Side-chain substitutions in a nanobody against a Neisseriaceae integrase DNA-binding protein

Target sequence: MPLNDRQIKNAKPAETGKKTKMFDGGGLYLEVTPAGGKVFRLKYRIDGKEKTFTIGKYPTISLVEARQAAENARCLLVSPPYFYIQPFVYK

Starting nanobody sequence: QLQLVESGGGLVQAGGSLRLSCTASGYTMAMGWFRQGPGKEREFVASINILNGTTFYVDSVKGRFTISRDNAKNTLYLQMNSLKSEDTAVYYCAAGGSGYILTFNHWGKGTRVTVSS

Predicted structure:
């Protein structure tokens, strides 16, 4: 089930003292550290191997921004290399 | 806020080598190098996709320049070999931001490279 802001604000560290993961879908999740830090991460695969990319800390990165970053990463992963380069567009 | 700091520029003789570094203070999905020569527009040099490690180069530097990244140090490198006078420029580190942007929107202040004949 997708996350909402209330779930993220109210998320607490596990009593076990271990990291917990709260998934939004498509590989995007919130990681809650034992210290109470909240970090958006994206799980993805390269050649069958699972990888994790760190998007940023909540609330500096909002849920909306995390979802946009996850979408950007998915597009980047399937794009030809020149798509993330537009030399005539940059000044 | 993502900050990019370049270093490693200097004066080098034609045929020589330099290694540029760029340390990032945050997370990004793509990084690259651009350059601006005297009286010219800023041009693309090389890029790397942080998620899968693929690279892309402008034709004029292929075989001479190598872009790489140390993920542990969050540092981007540009190894420049067989330098030519045409490579004289201010070199800028660039990064894509978070969010829905698939383009480079974060820039360092640049590091000057001068190639003498």

The target is an integrase DNA-binding domain-containing protein from Neisseriaceae, possibly a single domain of it. The binder is a 117-residue nanobody, numbered sequentially rather than by an antibody scheme. Structures and outcomes alike are predictions, with no experimental measurements behind them.

The site combines target strand residues, including Tyr44, Ile46, Phe53 and Thr54, with helical residues between Glu65 and Leu77 and a second helical patch around Tyr84, Ile85 and Phe88. At the start, the binder's CDR1 and CDR2 loops reach the strands and neighbouring helix, while CDR3 and part of the framework lie along the helical surfaces. Each mutant is made from and compared with the template, the best design so far.

Does Leu51Val turn this nanobody into a better or a worse binder?

Prediction: A worse binder, so the template stands. Leu51, in the binder's CDR2, nestles among target Tyr44, Phe53, Ala73 and Leu77, and its backbone hydrogen-bonds to Tyr44. With valine, no reliable binding arrangement emerges. A shorter side chain that branches next to the backbone probably fills this hydrophobic pocket poorly.

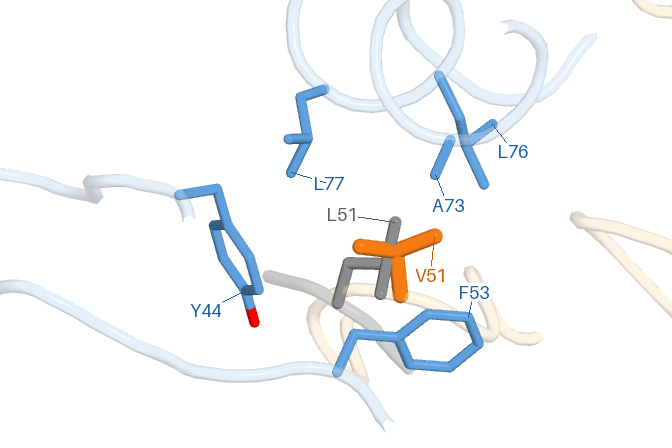
Leu51Val beside target Tyr44, Phe53, Ala73, Leu76 and Leu77, with the old side chain gray, the new one orange and target residues blue. Throughout, dashed lines are the polar contacts of just the one model drawn; some don't hold up in repeat predictions, and the text doesn't count them.

Does the Asn49Ser mutant gain or lose affinity for the target?

Prediction: It loses affinity, and asparagine stays. Binder Asn49 rests against target Leu76 and Tyr84, whereas the mutant cannot be placed with confidence. Serine is also polar but may be too short to reach those neighbours.

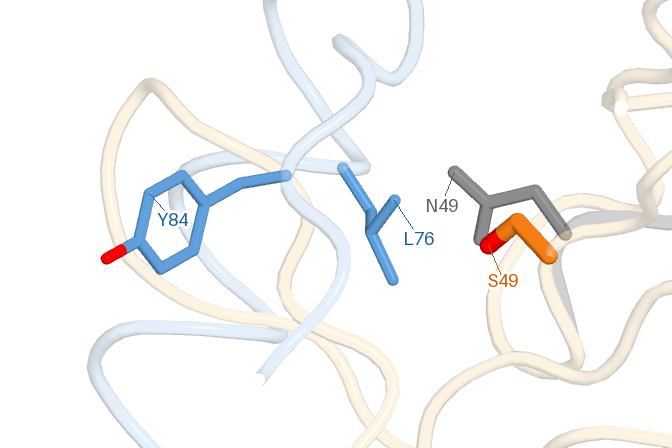
Asn49Ser with target Leu76 and Tyr84.

Is Ser98Asp likely to improve, impair or maintain binding?

Prediction: It likely impairs binding and is dropped. Ser98, in the binder's CDR3, has no consistent target contact, and the mutant's placement is uncertain. The contacts do not explain this result.

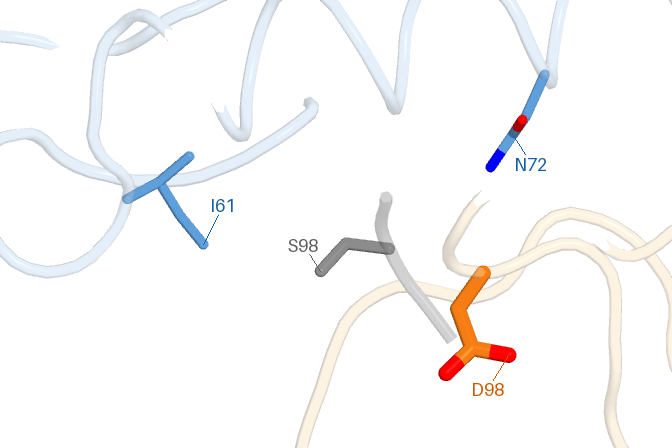
Ser98Asp with target Ile61 and Asn72.

What does Ile101Glu + Phe104Arg do to binding?

Prediction: It leaves binding about the same, and the template is retained. Binder Ile101 only grazes target Asn72, while Phe104 lies against target Tyr84 and Ile85. Neither charged replacement keeps a steady contact. The binder shifts, bringing its Leu51 against target Leu76 and its Tyr100 against target Glu65, while its Phe56 leaves target Ile85. These gains may offset the losses.

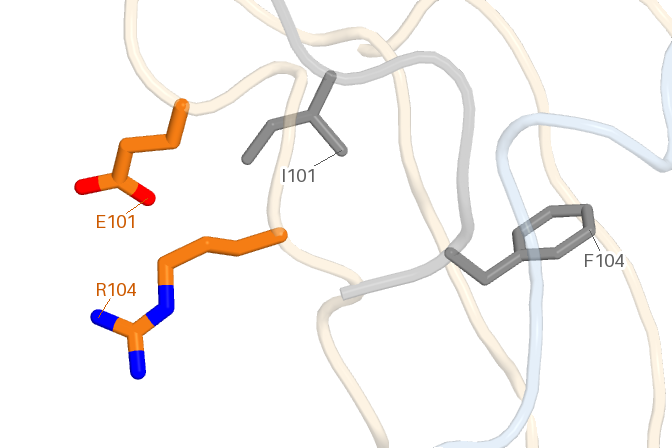
Ile101Glu + Phe104Arg, with the old binder overlaid on the new pose and no target residue near enough to draw.

Would Leu51Phe make a better or a worse binder?

Prediction: A worse binder, so leucine remains. Leucine's fit among target Tyr44, Phe53, Ala73 and Leu77 gives way to an uncertain complex. Since both phenylalanine and valine are hydrophobic, the pocket appears to select for size and shape as well.

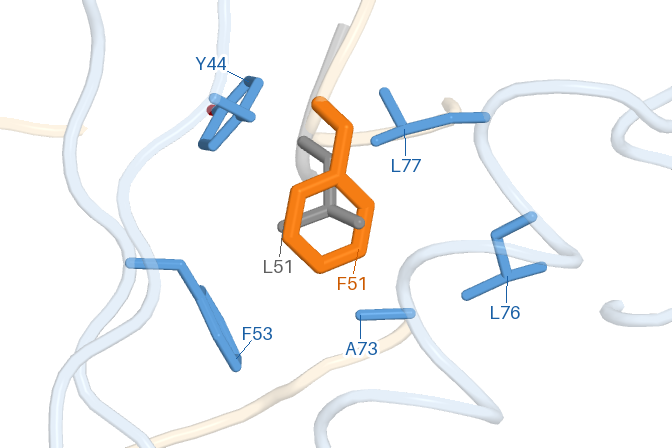
Leu51Phe with target Tyr44, Phe53, Ala73, Leu76 and Leu77.

Is affinity gained or lost with Asn49Phe + Tyr100Ala?

Prediction: Affinity is lost, and neither substitution is kept. In the template, binder Asn49 meets target Leu76 and Tyr84, and binder Tyr100 leans on target Gln68. The mutant has no dependable pose. Phenylalanine could crowd its neighbours, and alanine removes a ring from the helix surface, but their effects cannot be separated.

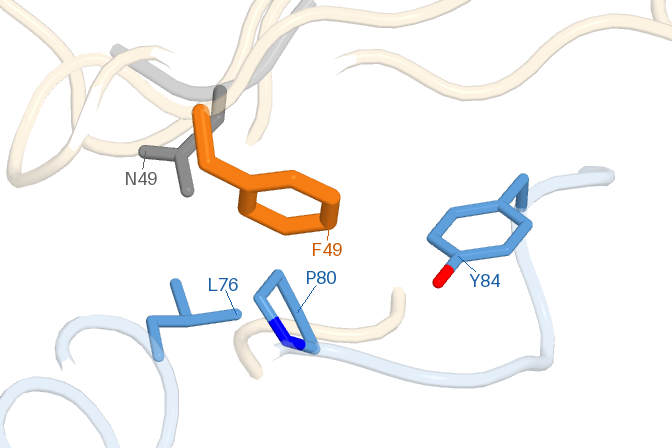
Asn49Phe with target Leu76, Pro80 and Tyr84.

Should Tyr27Ser be expected to improve, impair or maintain binding?

Prediction: It likely improves binding, and this mutant becomes the template. Tyr27, in the binder's CDR1, lies against target Thr54, whereas serine sits against target Phe53. Elsewhere, binder Leu51 adds target Leu76, the backbone of binder Tyr100 hydrogen-bonds to target Asn72, and binder Trp107 reaches target Phe88. The smaller residue may let the wider interface settle more closely.

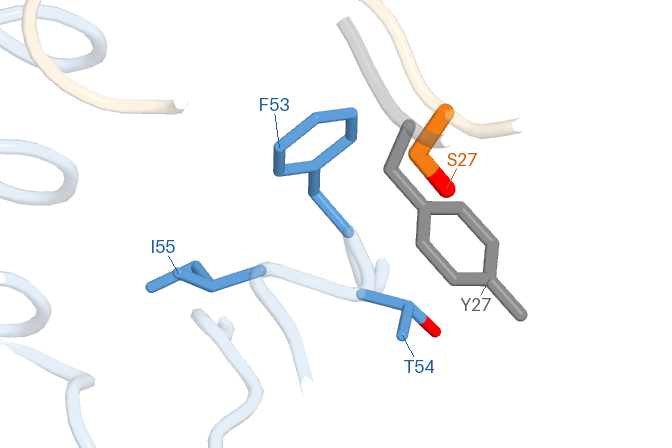
Tyr27Ser with target Phe53, Thr54 and Ile55.

How does Ile101Arg affect binding?

Prediction: It impairs binding, leaving the template as it is. Isoleucine and arginine at this CDR3 position both merely brush target Asn72, so the contacts offer no clear cause.

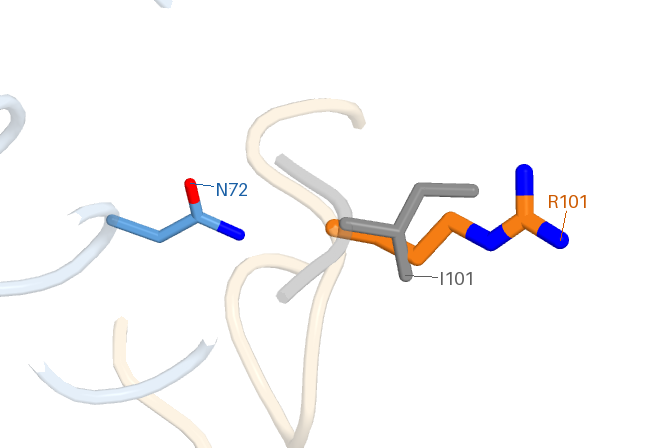
Ile101Arg with target Asn72.

Is the nanobody a better or a worse binder with Asn52Asp + Gly99Phe?

Prediction: A worse binder, and the pair is set aside. Binder Asn52 lightly touches target Ile46 and Leu77, while aspartate packs against Ile46. Binder Gly99 skims target Ala69 and Asn72, while phenylalanine meets target Glu65 and forms a backbone hydrogen bond to Asn72. However, the pose shifts. Hydrogen bonds from binder Asn49 to the target Leu76 backbone and from the binder Tyr100 backbone to target Asn72 disappear, and binder Trp107 leaves target Phe88. Those losses may outweigh the new contacts, though neither substitution can be blamed alone.

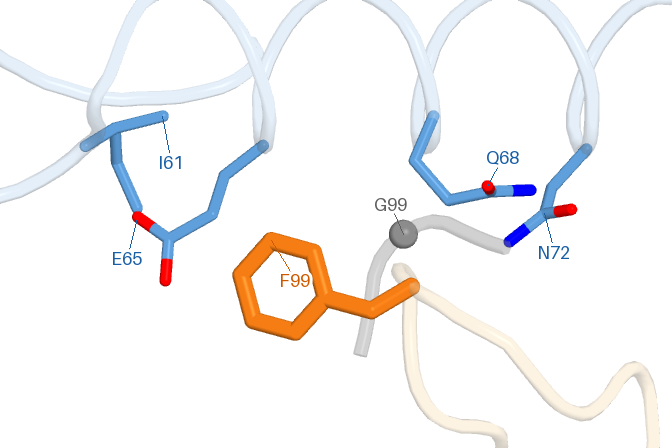
Gly99Phe with target Ile61, Glu65, Gln68 and Asn72, the old binder overlaid on the new pose.

Does Met29Ser raise or lower affinity for the target?

Prediction: It lowers affinity sharply, and methionine stays. Binder Met29 spans target Phe53 on the strand and Asn72 and Ala73 on the helix. The serine mutant finds no convincing placement. A long, flexible, nonpolar side chain seems suited to this junction, which a short hydroxyl-bearing one is unlikely to bridge.

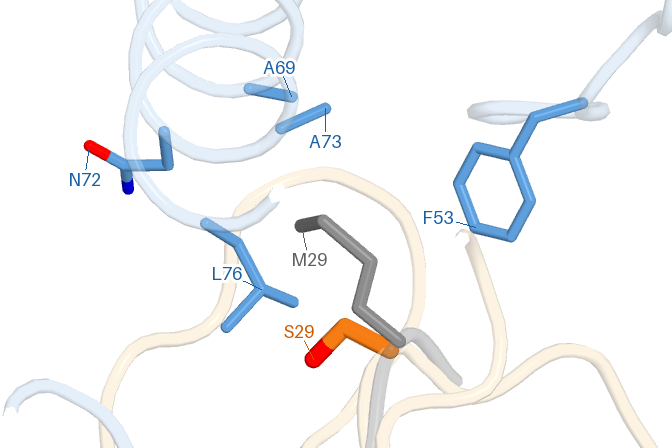
Met29Ser overlaid on the earlier pose, with target Phe53, Ala69, Asn72, Ala73 and Leu76.

Will Leu51Asn improve, impair or maintain binding?

Prediction: It likely impairs binding severely and is discarded. The template's Leu51 contacts target Tyr44, Phe53, Ala73, Leu76 and Leu77, but the mutant complex is unreliable. Asparagine is close to leucine in size, which suggests that burying a polar amide here is costly.

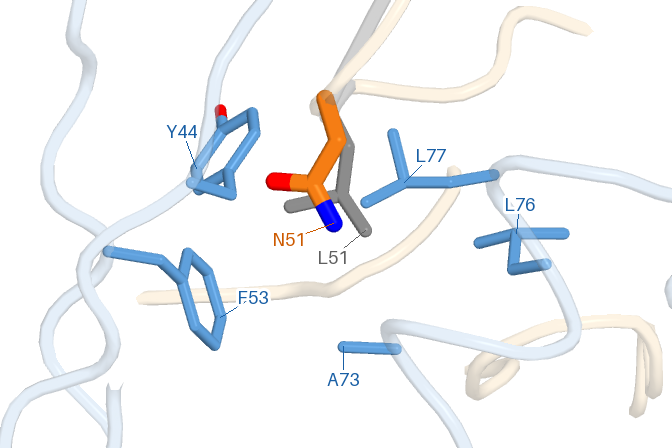
Leu51Asn overlaid on the earlier pose, with target Tyr44, Phe53, Ala73, Leu76 and Leu77.

What effect does Gly99Tyr have on binding?

Prediction: It enhances binding and joins Ser27 in the template. Where glycine only skims target Ala69 and Asn72, tyrosine lies against target Glu65 and Ala69 and hydrogen-bonds through its backbone to Asn72. Covering more of the helix apparently outweighs a lost contact between binder Phe56 and target Tyr82. The earlier phenylalanine came paired with Asn52Asp, so the difference cannot be assigned to tyrosine's hydroxyl.

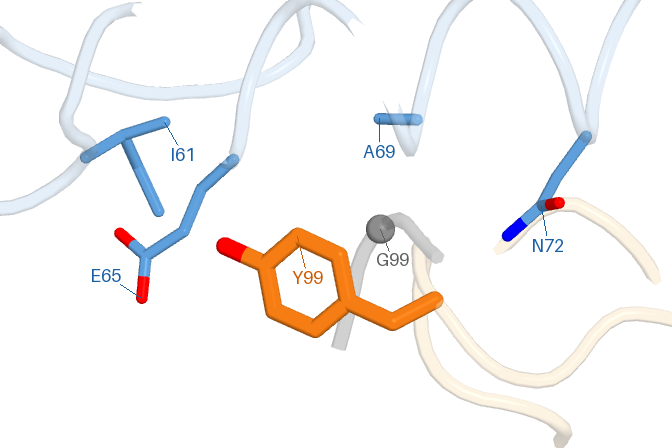
Gly99Tyr with target Ile61, Glu65, Ala69 and Asn72.

Does Gly96Phe + Ile101Arg yield a better or a worse binder?

Prediction: A better binder, and both substitutions enter the template. Binder Gly96 has no steady contact, whereas phenylalanine settles against target Leu76 and Tyr84. Binder Ile101, which by now packs against target Asn72 and Leu76, gives way to an arginine that only grazes Asn72. Binder Tyr99 trades target Glu65 for a hydrogen bond to the target Ile55 backbone, and binder Phe104 loses target Ile85. Because Ile101Arg alone is unfavourable on an earlier template, the new ring is a plausible source of the gain, but it is not tested separately.

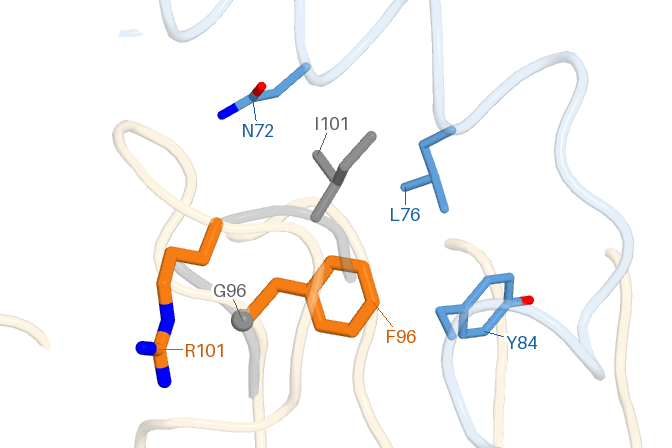
Gly96Phe + Ile101Arg with target Asn72, Leu76 and Tyr84, the old binder overlaid on the new pose.

Does the Asn49Arg + Leu51Ile mutant gain or lose affinity?

Prediction: It loses affinity, so the template holds. Binder Asn49 touches target Leu76 and hydrogen-bonds to its backbone. Arginine keeps both interactions, adds hydrogen bonds to the backbones of target Ser79 and Pro80, and lies against target Ser79 and Pro81. Isoleucine at binder position 51 retains target Tyr44, Ala73 and Leu77 but loses Phe53 and Leu76.

Nearby, binder Asn52 swaps target Ile46 for Leu77, binder Thr54 and Phe56 gain target Pro81 and Tyr82 respectively, and binder Ser27 leaves target Phe53. Extra contacts at the rim may not repay a less well filled pocket, although the pairing leaves the cause open.

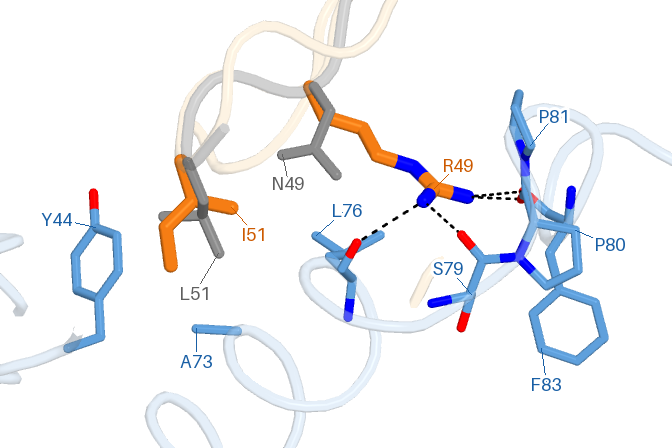
Asn49Arg + Leu51Ile with target Tyr44, Ala73, Leu76, Ser79, Pro80 and Pro81.

Is Leu51Lys expected to improve, impair or maintain binding?

Prediction: It likely impairs binding greatly, and leucine is retained. Leucine is surrounded by the target's aromatic and aliphatic side chains, while the lysine mutant has no trustworthy pose. A positive charge is probably hard to accommodate among target Phe53, Leu76 and Leu77.

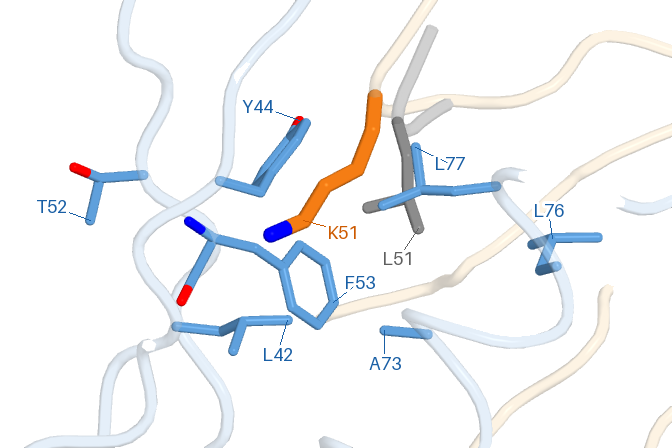
Leu51Lys overlaid on the earlier pose, with target residues including Tyr44, Phe53, Ala73, Leu76 and Leu77.

What does Ser27Tyr + Phe56Tyr do to binding?

Prediction: It enhances binding and becomes the template. Binder Ser27 touches target Phe53 and hydrogen-bonds to the target Thr54 backbone, while the restored tyrosine rests on Thr54. Either ring at binder position 56 lies against target Pro81 and Ile85. These contacts do not explain the gain. Since serine is favoured at position 27 earlier, either that preference depends on the surrounding design or Phe56Tyr compensates for the reversal.

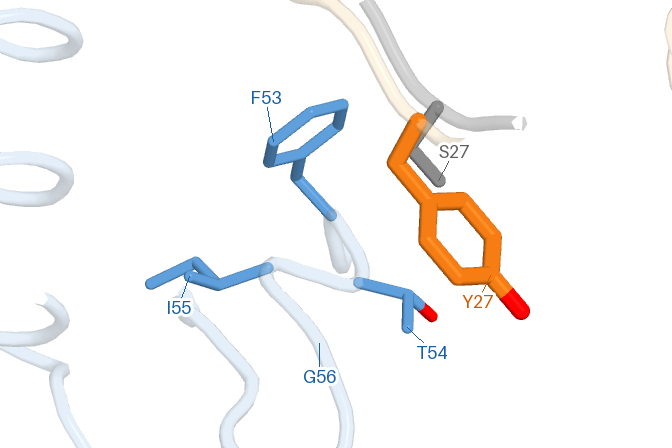
Ser27Tyr with target Phe53, Thr54, Ile55 and Gly56.

This mutant is the best design overall, differing from the start by Phe56Tyr + Gly96Phe + Gly99Tyr + Ile101Arg. It is predicted to bind far better than the starting nanobody, with a confidently modelled interface.

Final nanobody sequence: QLQLVESGGGLVQAGGSLRLSCTASGYTMAMGWFRQGPGKEREFVASINILNGTTYYVDSVKGRFTISRDNAKNTLYLQMNSLKSEDTAVYYCAAFGSYYRLTFNHWGKGTRVTVSS

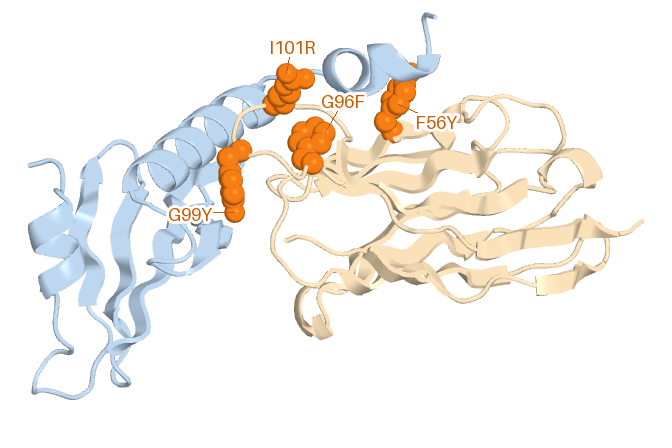
The whole final complex, with the target pale blue, the binder pale orange and side chains that differ from the start as orange spheres.

What does this target want from a binder?

The predictions favour two nonpolar anchors: binder Leu51 in the pocket formed by target Tyr44, Phe53, Ala73, Leu76 and Leu77, and binder Met29 between target Phe53 and the adjoining helix. Beside them they favour asparagine at binder position 49, against target Leu76.

They also favour aromatic coverage from CDR3. Tyrosine at binder position 99, along target Ile55, Ile61 and Ala69, has the clearest support, while phenylalanine at 96, against target Leu76 and Tyr84, is supported as part of a pair. In the final model, binder Tyr100 and Leu102 line the helix, and the rings of binder Phe34, Phe44, Tyr56, Phe104 and Trp107 cover the patch from target Pro81 to Phe88. Binder positions 27 and 101 show no fixed preference across templates.

The predictions argue against valine, phenylalanine, asparagine or lysine at binder position 51, serine at 29 or 49, and aspartate at 98. They also disfavour mutants that add peripheral contacts while loosening the fit in the central pocket.